What makes a better minibinder for the exposed strand of an acyl-CoA thioester hydrolase?

The target is an acyl-CoA thioester hydrolase from Fusobacteriota, and the sequence below may be one domain of it. Enzymes of this kind cleave the thioester bond of acyl-CoA molecules. The binder, a 78-residue minibinder, docks along a target strand, which poses a mixed chemical problem. The strand's backbone wants hydrogen-bonding partners, while its side chains alternate between acidic and oily, with a lysine near one end. A histidine and a serine from a neighboring helix sit close by. A binder therefore has to pair its backbone with the strand and also offer each side chain a suitable neighbor.

Target sequence: MNKNCHTIDHRVYYNETDQMGRVYHSNYVIWMEKGRTEFIRTKKISYKSLEEDGIFLPVSDIDIKFLKAIEYDMEIKIKTILIDINRIKVKFRYEFYDKDMQILFGIGNTTNIFVDKDGIPKRVQKELMEKIRS
Starting binder sequence: EPENLYVRIRRLSRDRFRVSVDLDGKKSAVEVNAKELKEPVWFIITAKGRDSEFAVEREGDLLKLSRDGEPVMTMRVN

Predicted starting complex, target first:
């Protein structure tokens, strides 16, 4: 099992697509959030539990390369990869594939910054960093 | 005729953001102050003989990049 990545499945619904059945690009942001959320859960951590401890992970940098259109009723795989982490930030890569992992539809990246409830950057304890890294 | 679209929103500081687009090798970028963004900031990219109008605007707590009126990417500003 590769501890640095996690793949989720998603079926593209009608409400995610335009009249031509092509996915609105803004849905990639939602899918990246879903993938990141599930990745963190594989470390036995939830965003809710972090927030209850006063730790928040807003996105500070996001990019997406759209390579090939995703269409209504496709089954896709969203692979989330932990690229880097330190006590201040986490970097994720996202890859969007067809159900058979043969076609790459797009690539996304985020940098998430640890902040307190007021949005002020903070250094998290080394134990948390190591738990996400594990 | 596949299209290569790359988009990025980067927080530079508490209120300042850089929004970048690369459409088929044609690049454009704007910097905005989300606290002072009262009207959309537009730019046009011409690629493969077609004009695409991109807009950066604030909707509540979201900074939004759209292309020809359709949302492409968002980021929370607070």
């Amino acid at each position: 099992m590769n501890k640095n990545c996690h793949t989720i499945d998603h079926r593209v619904y009608y409400n995610e697509t335009d009249q031509m059945g092509r996915v609105y690009h803004s849905n990639y942001v939602i899918w990246m959030e879903k993938g990141r959320t599930e990745f963190i859960r594989t470390k036995k951590i939830s965003y809710k539990s972090l927030e209850e401890d006063g730790i928040f992970l807003p996105v500070s940098d996001i990019d997406i390369k759209f390579l090939k259109a995703i269409e209504y009723d496709m089954e896709i795989k969203i692979k989330t990869i932990l690229i880097d982490i330190n006590r201040i930030k986490v970097k994720f890569r996202y890859e969007f594939y067809d159900k058979d992992m043969q076609i790459l539809f797009g690539i996304g990246n985020t940098t998430n910054i640890f902040v307190d409830k007021d949005g002020i950057p903070k250094r998290v304890q080394k134990e948390l960093m190591e738990k996400i890294r594990s | 005729e596949p299209e290569n679209l790359y988009v990025r929103i980067r927080r530079l500081s508490r209120d300042r953001f850089r929004v970048s687009v690369d459409l088929d090798g044609k690049k454009s970028a704007v910097e905005v102050n989300a606290k002072e963004l009262k009207e959309p900031v537009w730019f046009i990219i011409t690629a493969k003989g077609r004009d695409s109008e991109f807009a950066v605007e604030r909707e509540g707590d979201l900074l939004k990049l759209s292309r020809d009126g359709e949302p492409v990417m968002t980021m929370r500003v607070n």

Nothing here was tested in a lab: the structures are computed, and each effect was called from how a structure prediction model scored the interface.

In the starting design, binder strand 1 (Leu5 to Arg11) ran along target residues Ser60 to Phe66. Leu5, Val7, Ile9 and Arg11 made backbone hydrogen bonds to it, Tyr6 hydrogen-bonded to the target's Asp63, and Arg8 formed a salt bridge with the target's Asp61. Binder strand 7 added Val72, Met73 and Met75. Each step below edits the best design so far.

Step 1. The edits were p.Leu5Glu and p.Val7Tyr, both on binder strand 1. Together they were predicted to be neutral for binding, and the starting design was kept. Leu5 had touched the target's Phe66, and Glu5 still did, while adding a hydrogen bond to His25. Tyr7 kept the backbone bond to Ile64 and reached both His25 and Phe66, where Val7 had met only Phe66. Binder Val72 lost its contact with Phe66, which may have offset these gains.

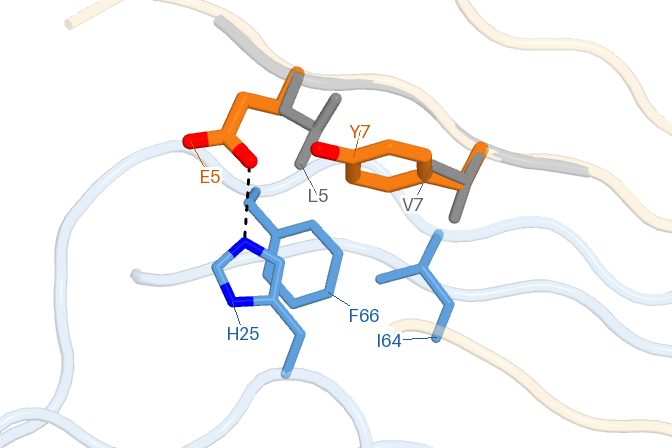
Close-up of p.Leu5Glu and p.Val7Tyr near target residues His25, Ile64 and Phe66, with old side chains gray, new ones orange and target residues blue. These views use one predicted model apiece and draw its polar contacts as dashes; the text goes by what most predictions agree on, which may be fewer bonds.

Step 2. This step combined p.Glu3Arg, in the loop before strand 1, with p.Arg10Gln on the strand. The pair was expected to leave affinity about where it was, so neither edit was carried forward. Residue 3 had only light contact with the target's Phe66 either way. At position 10, both Arg and Gln lay against the target's Asp61. Gln gives up the positive charge, but Arg10 had no salt bridge to lose in the model, which may be why little changed.

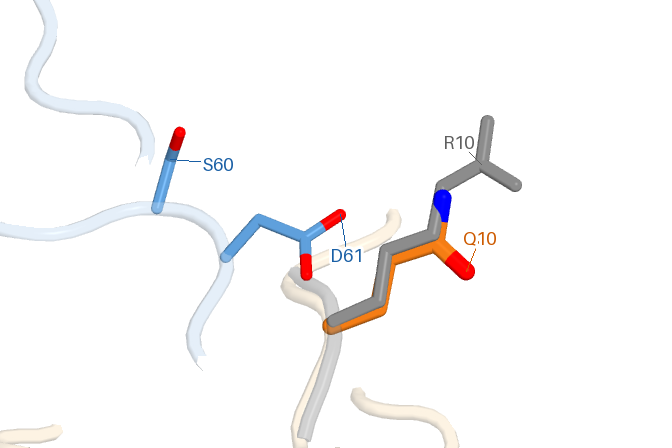
Close-up of p.Arg10Gln beside target residues Ser60 and Asp61.

Step 3. Three edits were made together: p.Asn4Ile, p.Asn33Asp and p.Met75Leu. The trio was predicted to be neutral, and the starting design stayed in place. Ile4 gained contact with the target's His25 and Phe66, which Asn4 had hardly reached. Residue 33 had no lasting contact before or after. Leu75 still met Val59 and Ser60 but gave up Asp61 and Ile62. Elsewhere, binder Glu3 gained a salt bridge with the target's Arg22, while Tyr6 lost its hydrogen bond to Asp63. Gains and losses may simply have balanced.

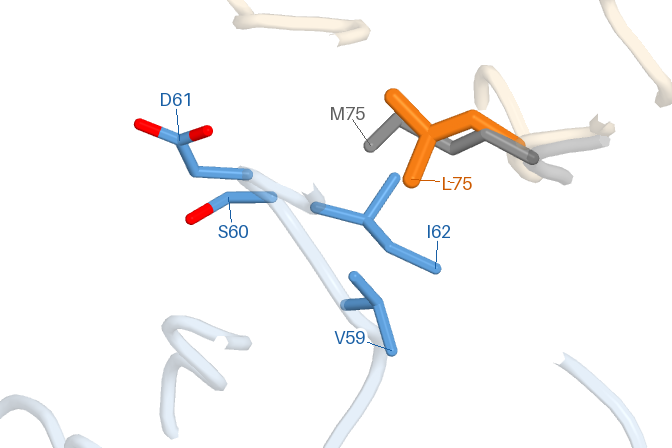
Close-up of p.Met75Leu near target residues Val59, Ser60, Asp61 and Ile62.

Step 4. Here p.Tyr6His was paired with p.Met75Val. The double variant was a poorer predicted binder, and it was dropped. His6 kept Tyr6's hydrogen bond to the target's Asp63 and its contacts with Asp63 and Lys65. The visible change was on strand 7, where Met75 had covered Val59, Ser60, Asp61 and Ile62 and Val75 held on to none of them. The shorter side chain is a plausible cause, though the two edits were not separated.

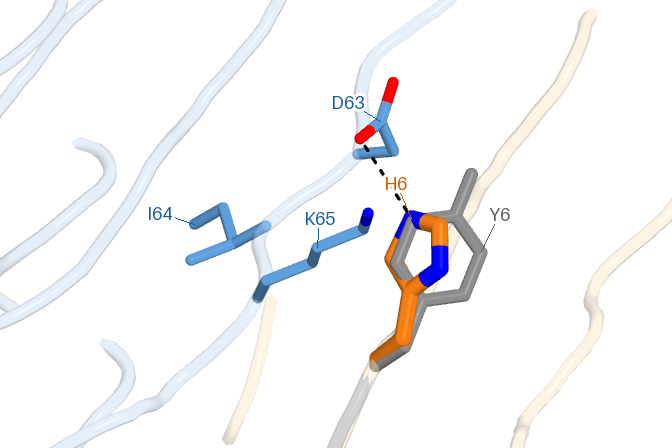
Close-up of p.Tyr6His near target residues Asp63, Ile64 and Lys65.

Step 5. The edits were p.Leu5Ala and p.Ile9Phe, both on strand 1. They were predicted to diminish binding, and the starting design was retained. Both positions kept their backbone hydrogen bonds, to the target's Phe66 and Ile62 respectively. Ala5 no longer touched the Phe66 side chain, probably because it is so small. Phe9 gained contact with Ile62, but binder Met75 lost its contacts with Asp61 and Ile62. Which edit did the harm can't be told from this pair.

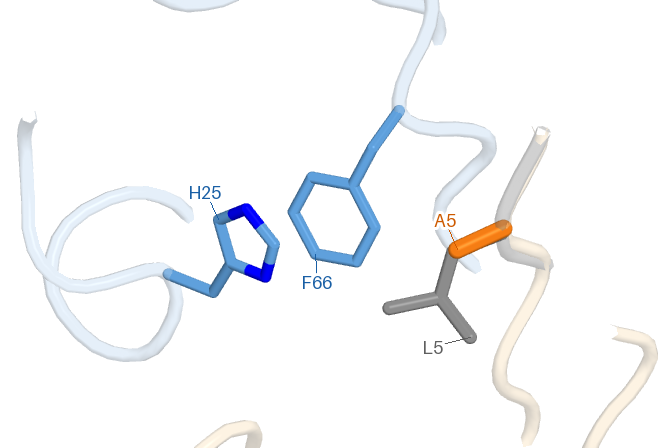
Close-up of p.Leu5Ala near target residues His25 and Phe66.

Step 6. Two strand 7 edits came together: p.Pro71Val and p.Met73Asn. The pair was predicted to boost binding and became the best design so far. Pro71 had only grazed the target's His25 and Ser26, whereas Val71 formed a backbone hydrogen bond with Ser26 and sat against it. Valine suits a paired strand better than proline, whose ring limits backbone hydrogen bonding, so this is a likely contributor. Asn73 gave up most of Met73's contact with Ile62, Asp63 and Ile64. Nearby, binder Glu70 gained hydrogen bonds to His25, including one to its backbone. The two edits were not tested apart.

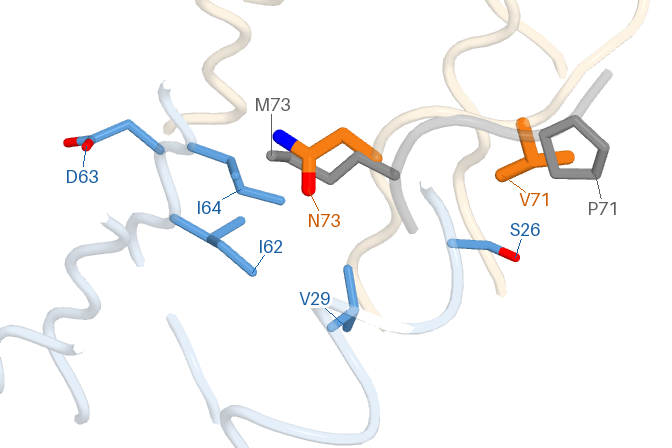
Close-up of p.Met73Asn and p.Pro71Val near target residues Ser26, Val29, Ile62, Asp63 and Ile64.

Step 7. On this new background, p.Glu3Met was combined with p.Asn73Trp. The result was predicted to be strongly deleterious, and both edits were discarded. Met3 lost the slight contact Glu3 had made. Trp73 gained a great deal, touching the target's Tyr28, Val29, Met32, Ile62, Asp63, Ile64 and Phe66. Yet binder Val7 lost Ile64 and Phe66, and Glu70 lost its bond to the His25 backbone and ended up near Asp18, another acid. The bulk of tryptophan may have disturbed its neighbors, but the contacts alone don't settle it.

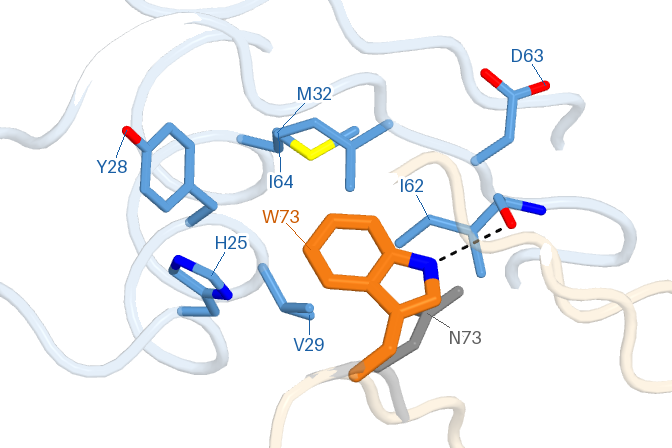
Close-up of p.Asn73Trp near target residues His25, Tyr28, Val29, Met32, Ile62, Asp63 and Ile64.

Step 8. The edits were p.Arg8Asn on strand 1 and p.Met75Gln on strand 7. This variant was a far poorer predicted binder, and the step 6 design was kept. The model could not place it reliably on the target, so no new contacts can be read. What stood to be lost is clearer: Arg8 had a salt bridge with the target's Asp61, and Met75 touched Val59, Ser60 and Asp61. Asparagine carries no charge and cannot replace that salt bridge, which may be part of the reason.

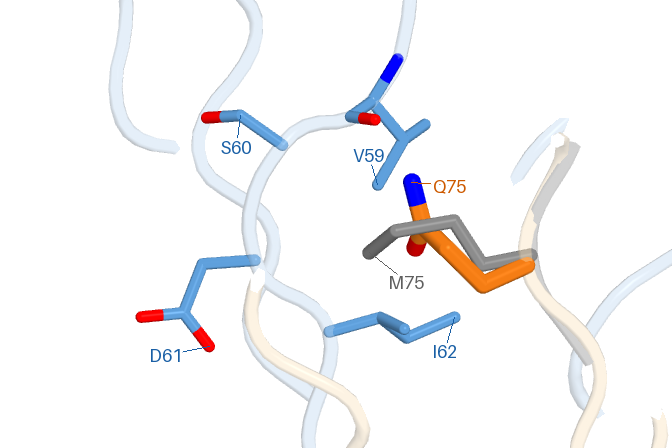
Close-up of p.Met75Gln, with the variant laid onto the earlier design's pose, near target residues Val59, Ser60, Asp61 and Ile62.

Step 9. Three edits were joined: p.Val7Thr, p.Ser28Gln and p.Thr74Pro. Together they were expected to reduce affinity, and none was carried forward. Thr7 kept the backbone hydrogen bond to the target's Ile64 but lost the side-chain contacts Val7 had made with Ile64 and Phe66. Threonine is more polar than valine, so it may suit this oily patch less well. Residue 28 had no lasting contact in either form, and Pro74 gained contact with Val29. The proline in strand 7 can't be cleared of blame.

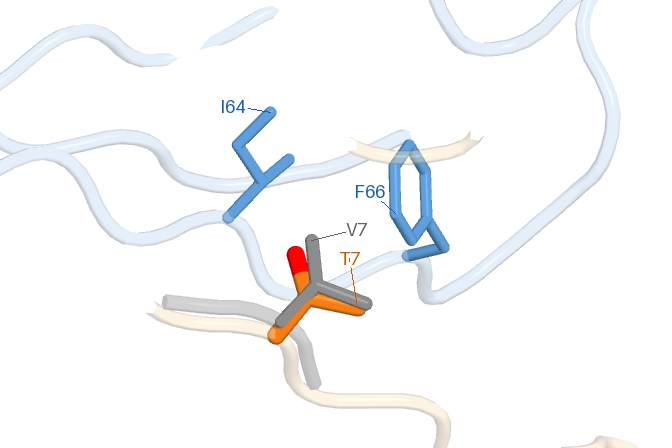
Close-up of p.Val7Thr near target residues Ile64 and Phe66.

Step 10. This step made p.Tyr6His, p.Val72Ala and p.Met75Ile at once. The combination was predicted to diminish binding greatly, so the step 6 design remained the best. His6 kept its hydrogen bond to the target's Asp63 and even added contact with Ile64. Ile75 held Val59 and Ser60, trading Asp61 for Ile62. Ala72, however, made only slight contact where Val72 had rested against His25, and Glu70 lost its side-chain contacts with that histidine. Alanine's small size may have weakened this corner, though the three edits remain tangled.

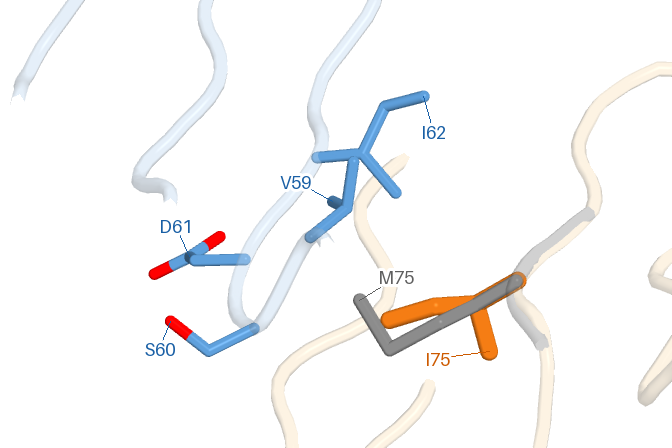
Close-up of p.Met75Ile near target residues Val59, Ser60, Asp61 and Ile62.

Step 11. The edits were p.Asn4Ile, p.Val7Thr and p.Glu57Ser. The triple variant was predicted to be markedly deleterious and was set aside. Ile4 gained contact with the target's Phe66. Thr7 again kept its backbone bond to Ile64 while losing the side-chain contacts with Ile64 and Phe66, a loss that fits its greater polarity. Residue 57 touched nothing on the target before or after. Binder Leu5 also lost Phe66, and Glu70 lost its hydrogen bond to His25.

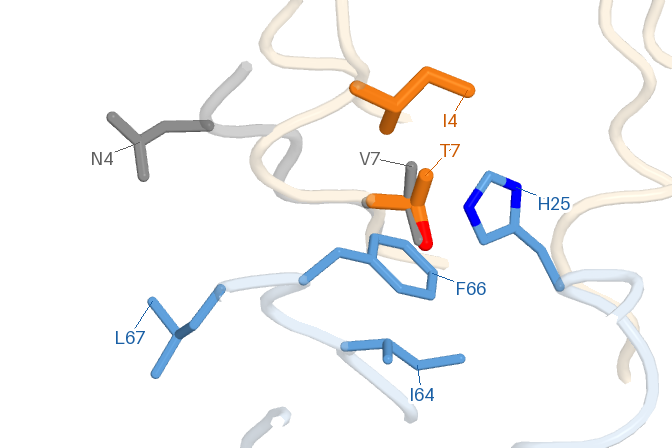
Close-up of p.Val7Thr and p.Asn4Ile near target residues His25, Ile64, Phe66 and Leu67.

Step 12. Here p.Tyr6Arg was combined with p.Ile9Leu. The pair was expected to reduce affinity by a large margin, and the best design so far did not change. On paper the charges looked good: Arg6 formed a salt bridge with the target's Asp63, and binder Arg10 gained one with Asp61. Leu9 kept the backbone bond to Ile62. Against that, Val7 lost Ile64 and Glu70 lost its hydrogen bond to His25. The added charge pairs apparently did not make up for the losses.

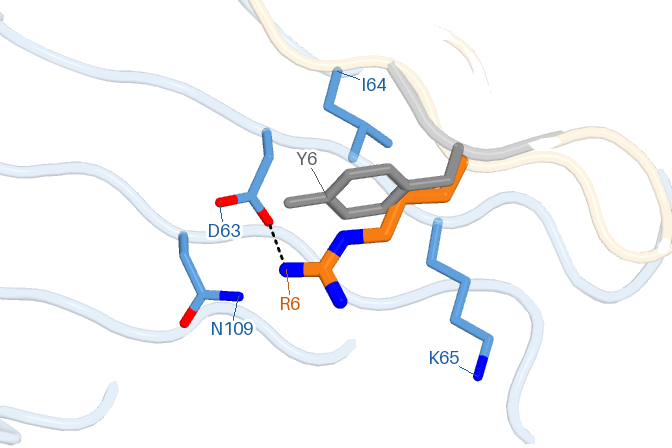
Close-up of p.Tyr6Arg near target residues Asp63, Ile64, Lys65 and Asn109.

Step 13. Three edits were made together: p.Asn4Ile, p.Ile44Thr and p.Glu59Asp. The trio was a better predicted binder and replaced the step 6 design as the best so far. Asn4 had only brushed the target's Phe66 and Leu67, whereas Ile4 settled against Phe66, a sensible match of two nonpolar side chains. Residues 44 and 59 had no lasting contact with the target in either form. That points toward Ile4, but any effect of the other two on the binder's own fold was not isolated.

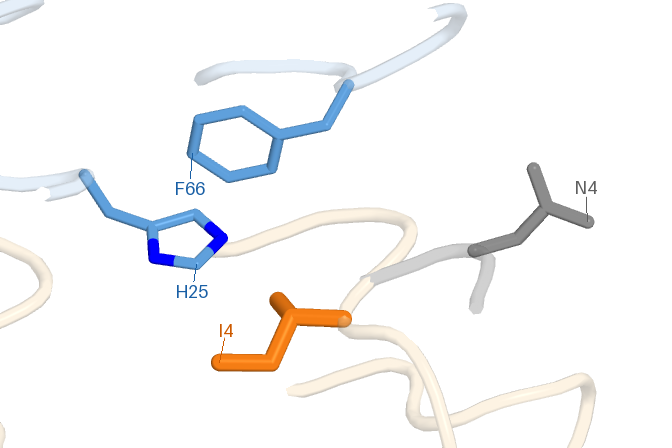
Close-up of p.Asn4Ile, with the old binder laid onto the new pose, near target residues His25 and Phe66.

Step 14. The edits were p.Tyr6Asn and p.Arg10Leu, both on strand 1. They made a much poorer predicted binder, and the step 13 design was kept. Tyr6 had lain against the target's Asp63 and Lys65, while Asn6 reached only Lys65, perhaps because it is smaller and has no ring. Leu10 still touched Asp61. Arg8 gained a salt bridge with Asp63, but Val7 lost Ile64 and Glu70 lost its hydrogen bond to His25.

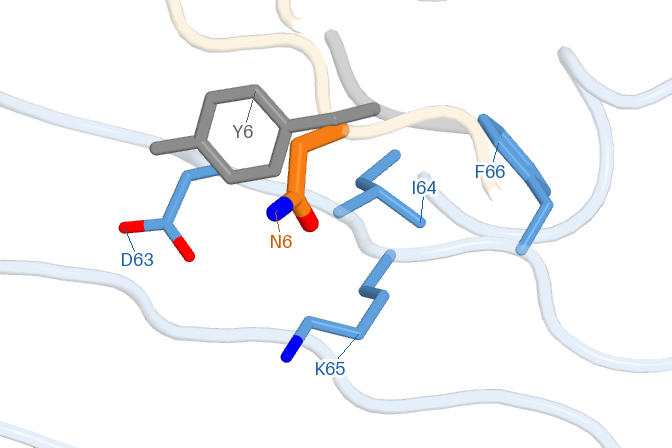
Close-up of p.Tyr6Asn near target residues Asp63, Ile64, Lys65 and Phe66.

Step 15. This time p.Tyr6His came with p.Arg76Phe. The pair was predicted to be neutral, and the step 13 design stayed in place. His6 kept the contacts with the target's Asp63 and Lys65 and added a hydrogen bond to Asp63. Histidine is aromatic and polar, as tyrosine is, which may be why it was tolerated. Arg76 had only skimmed Val59, and Phe76 had no lasting contact.

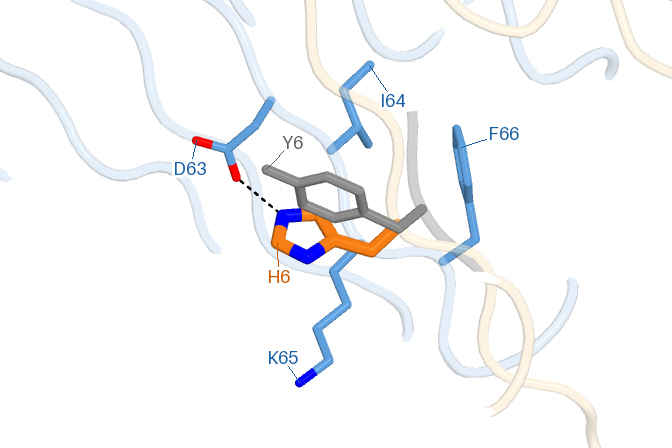
Close-up of p.Tyr6His near target residues Asp63, Ile64, Lys65 and Phe66.

Step 16. The edits were p.Ile4Asp and p.Met75His. Their combined effect was predicted to be severely deleterious, and neither was kept. The model gave no dependable placement, so the new contacts are unknown. Ile4 had rested against the target's Phe66, and Met75 against Val59, Ser60 and Asp61. A charged aspartate is a poor substitute for isoleucine beside a phenylalanine, which may explain part of the drop.

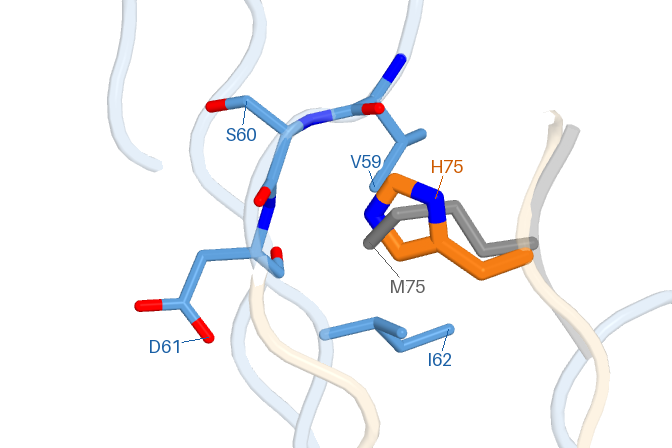
Close-up of p.Met75His, with the variant laid onto the earlier design's pose, near target residues Val59, Ser60, Asp61 and Ile62.

Step 17. Three edits were combined: p.Leu5Tyr, p.Glu70Ala and p.Asn73Tyr. The variant was predicted to bind far less well, and the step 13 design was retained. Again the binder could not be placed with any certainty. Before the edits, Glu70 had hydrogen-bonded to the target's His25, at both backbone and side chain, and touched Tyr24. Alanine's side chain cannot hydrogen-bond, so that anchor would be gone, but the three edits can't be told apart.

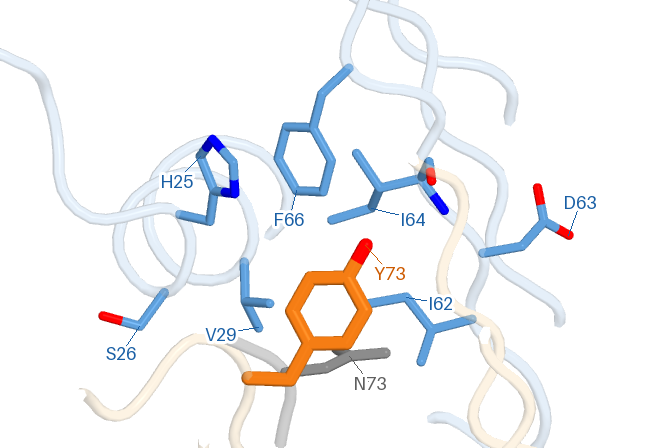
Close-up of p.Asn73Tyr near target residues His25, Ser26, Val29, Ile62, Asp63, Ile64 and Phe66.

The best design overall was the one from step 13, predicted to be a far better binder than the start. It carries p.Asn4Ile, p.Ile44Thr, p.Glu59Asp, p.Pro71Val and p.Met73Asn.

Final binder sequence: EPEILYVRIRRLSRDRFRVSVDLDGKKSAVEVNAKELKEPVWFTITAKGRDSEFAVERDGDLLKLSRDGEVVNTMRVN

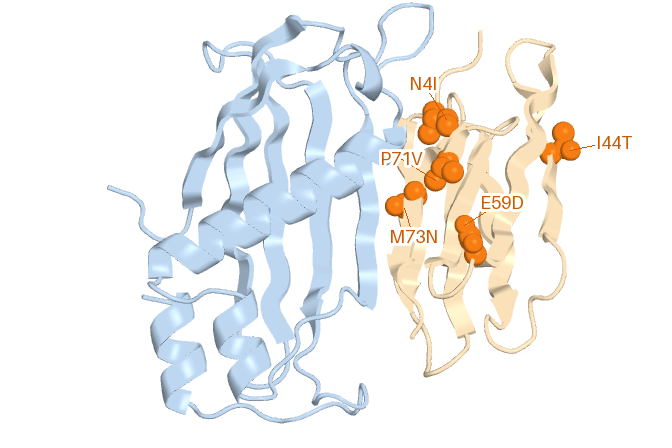
The whole final complex, with the target in pale blue, the binder in pale orange and the side chains that differ from the start shown as orange spheres.

What this target wants from a binder, as far as the predictions go, is a well-paired strand with the right side chain at each place. Strand 1 carries the core, with backbone hydrogen bonds from Leu5, Val7, Ile9 and Arg11 to the target's Phe66, Ile64, Ile62 and Ser60. Backbone pairing alone was not enough, since several poorer variants kept it.

Near the target's Phe66, the predictions favor nonpolar side chains. Ile4 was in the best design, though the same edit was neutral in one combination and part of a much poorer one in another. At position 7, Val is the safe choice and Tyr was tolerated, while both sets containing Thr did worse. Facing Asp63 and Lys65, position 6 favors Tyr, with His a possible stand-in; the sets with Arg or Asn fared badly. Arg8 is worth keeping for its salt bridge with Asp61.

On strand 7, Val71 pairs with Ser26, Val72 rests on His25, and Glu70 hydrogen-bonds to His25. Position 75 favors a long, flexible nonpolar side chain: Met was best and Leu was tolerated, but sets with Val, Ile, Gln or His all lost ground. At position 73, Asn is favored over large aromatics, even though Trp made many more contacts.

The things to avoid are small or polar replacements at the nonpolar contact points, bulky rings at position 73, and counting contacts or charges as proof of improvement. Most edits were tested in groups, so these are leanings rather than rules, and single-edit tests would sharpen them.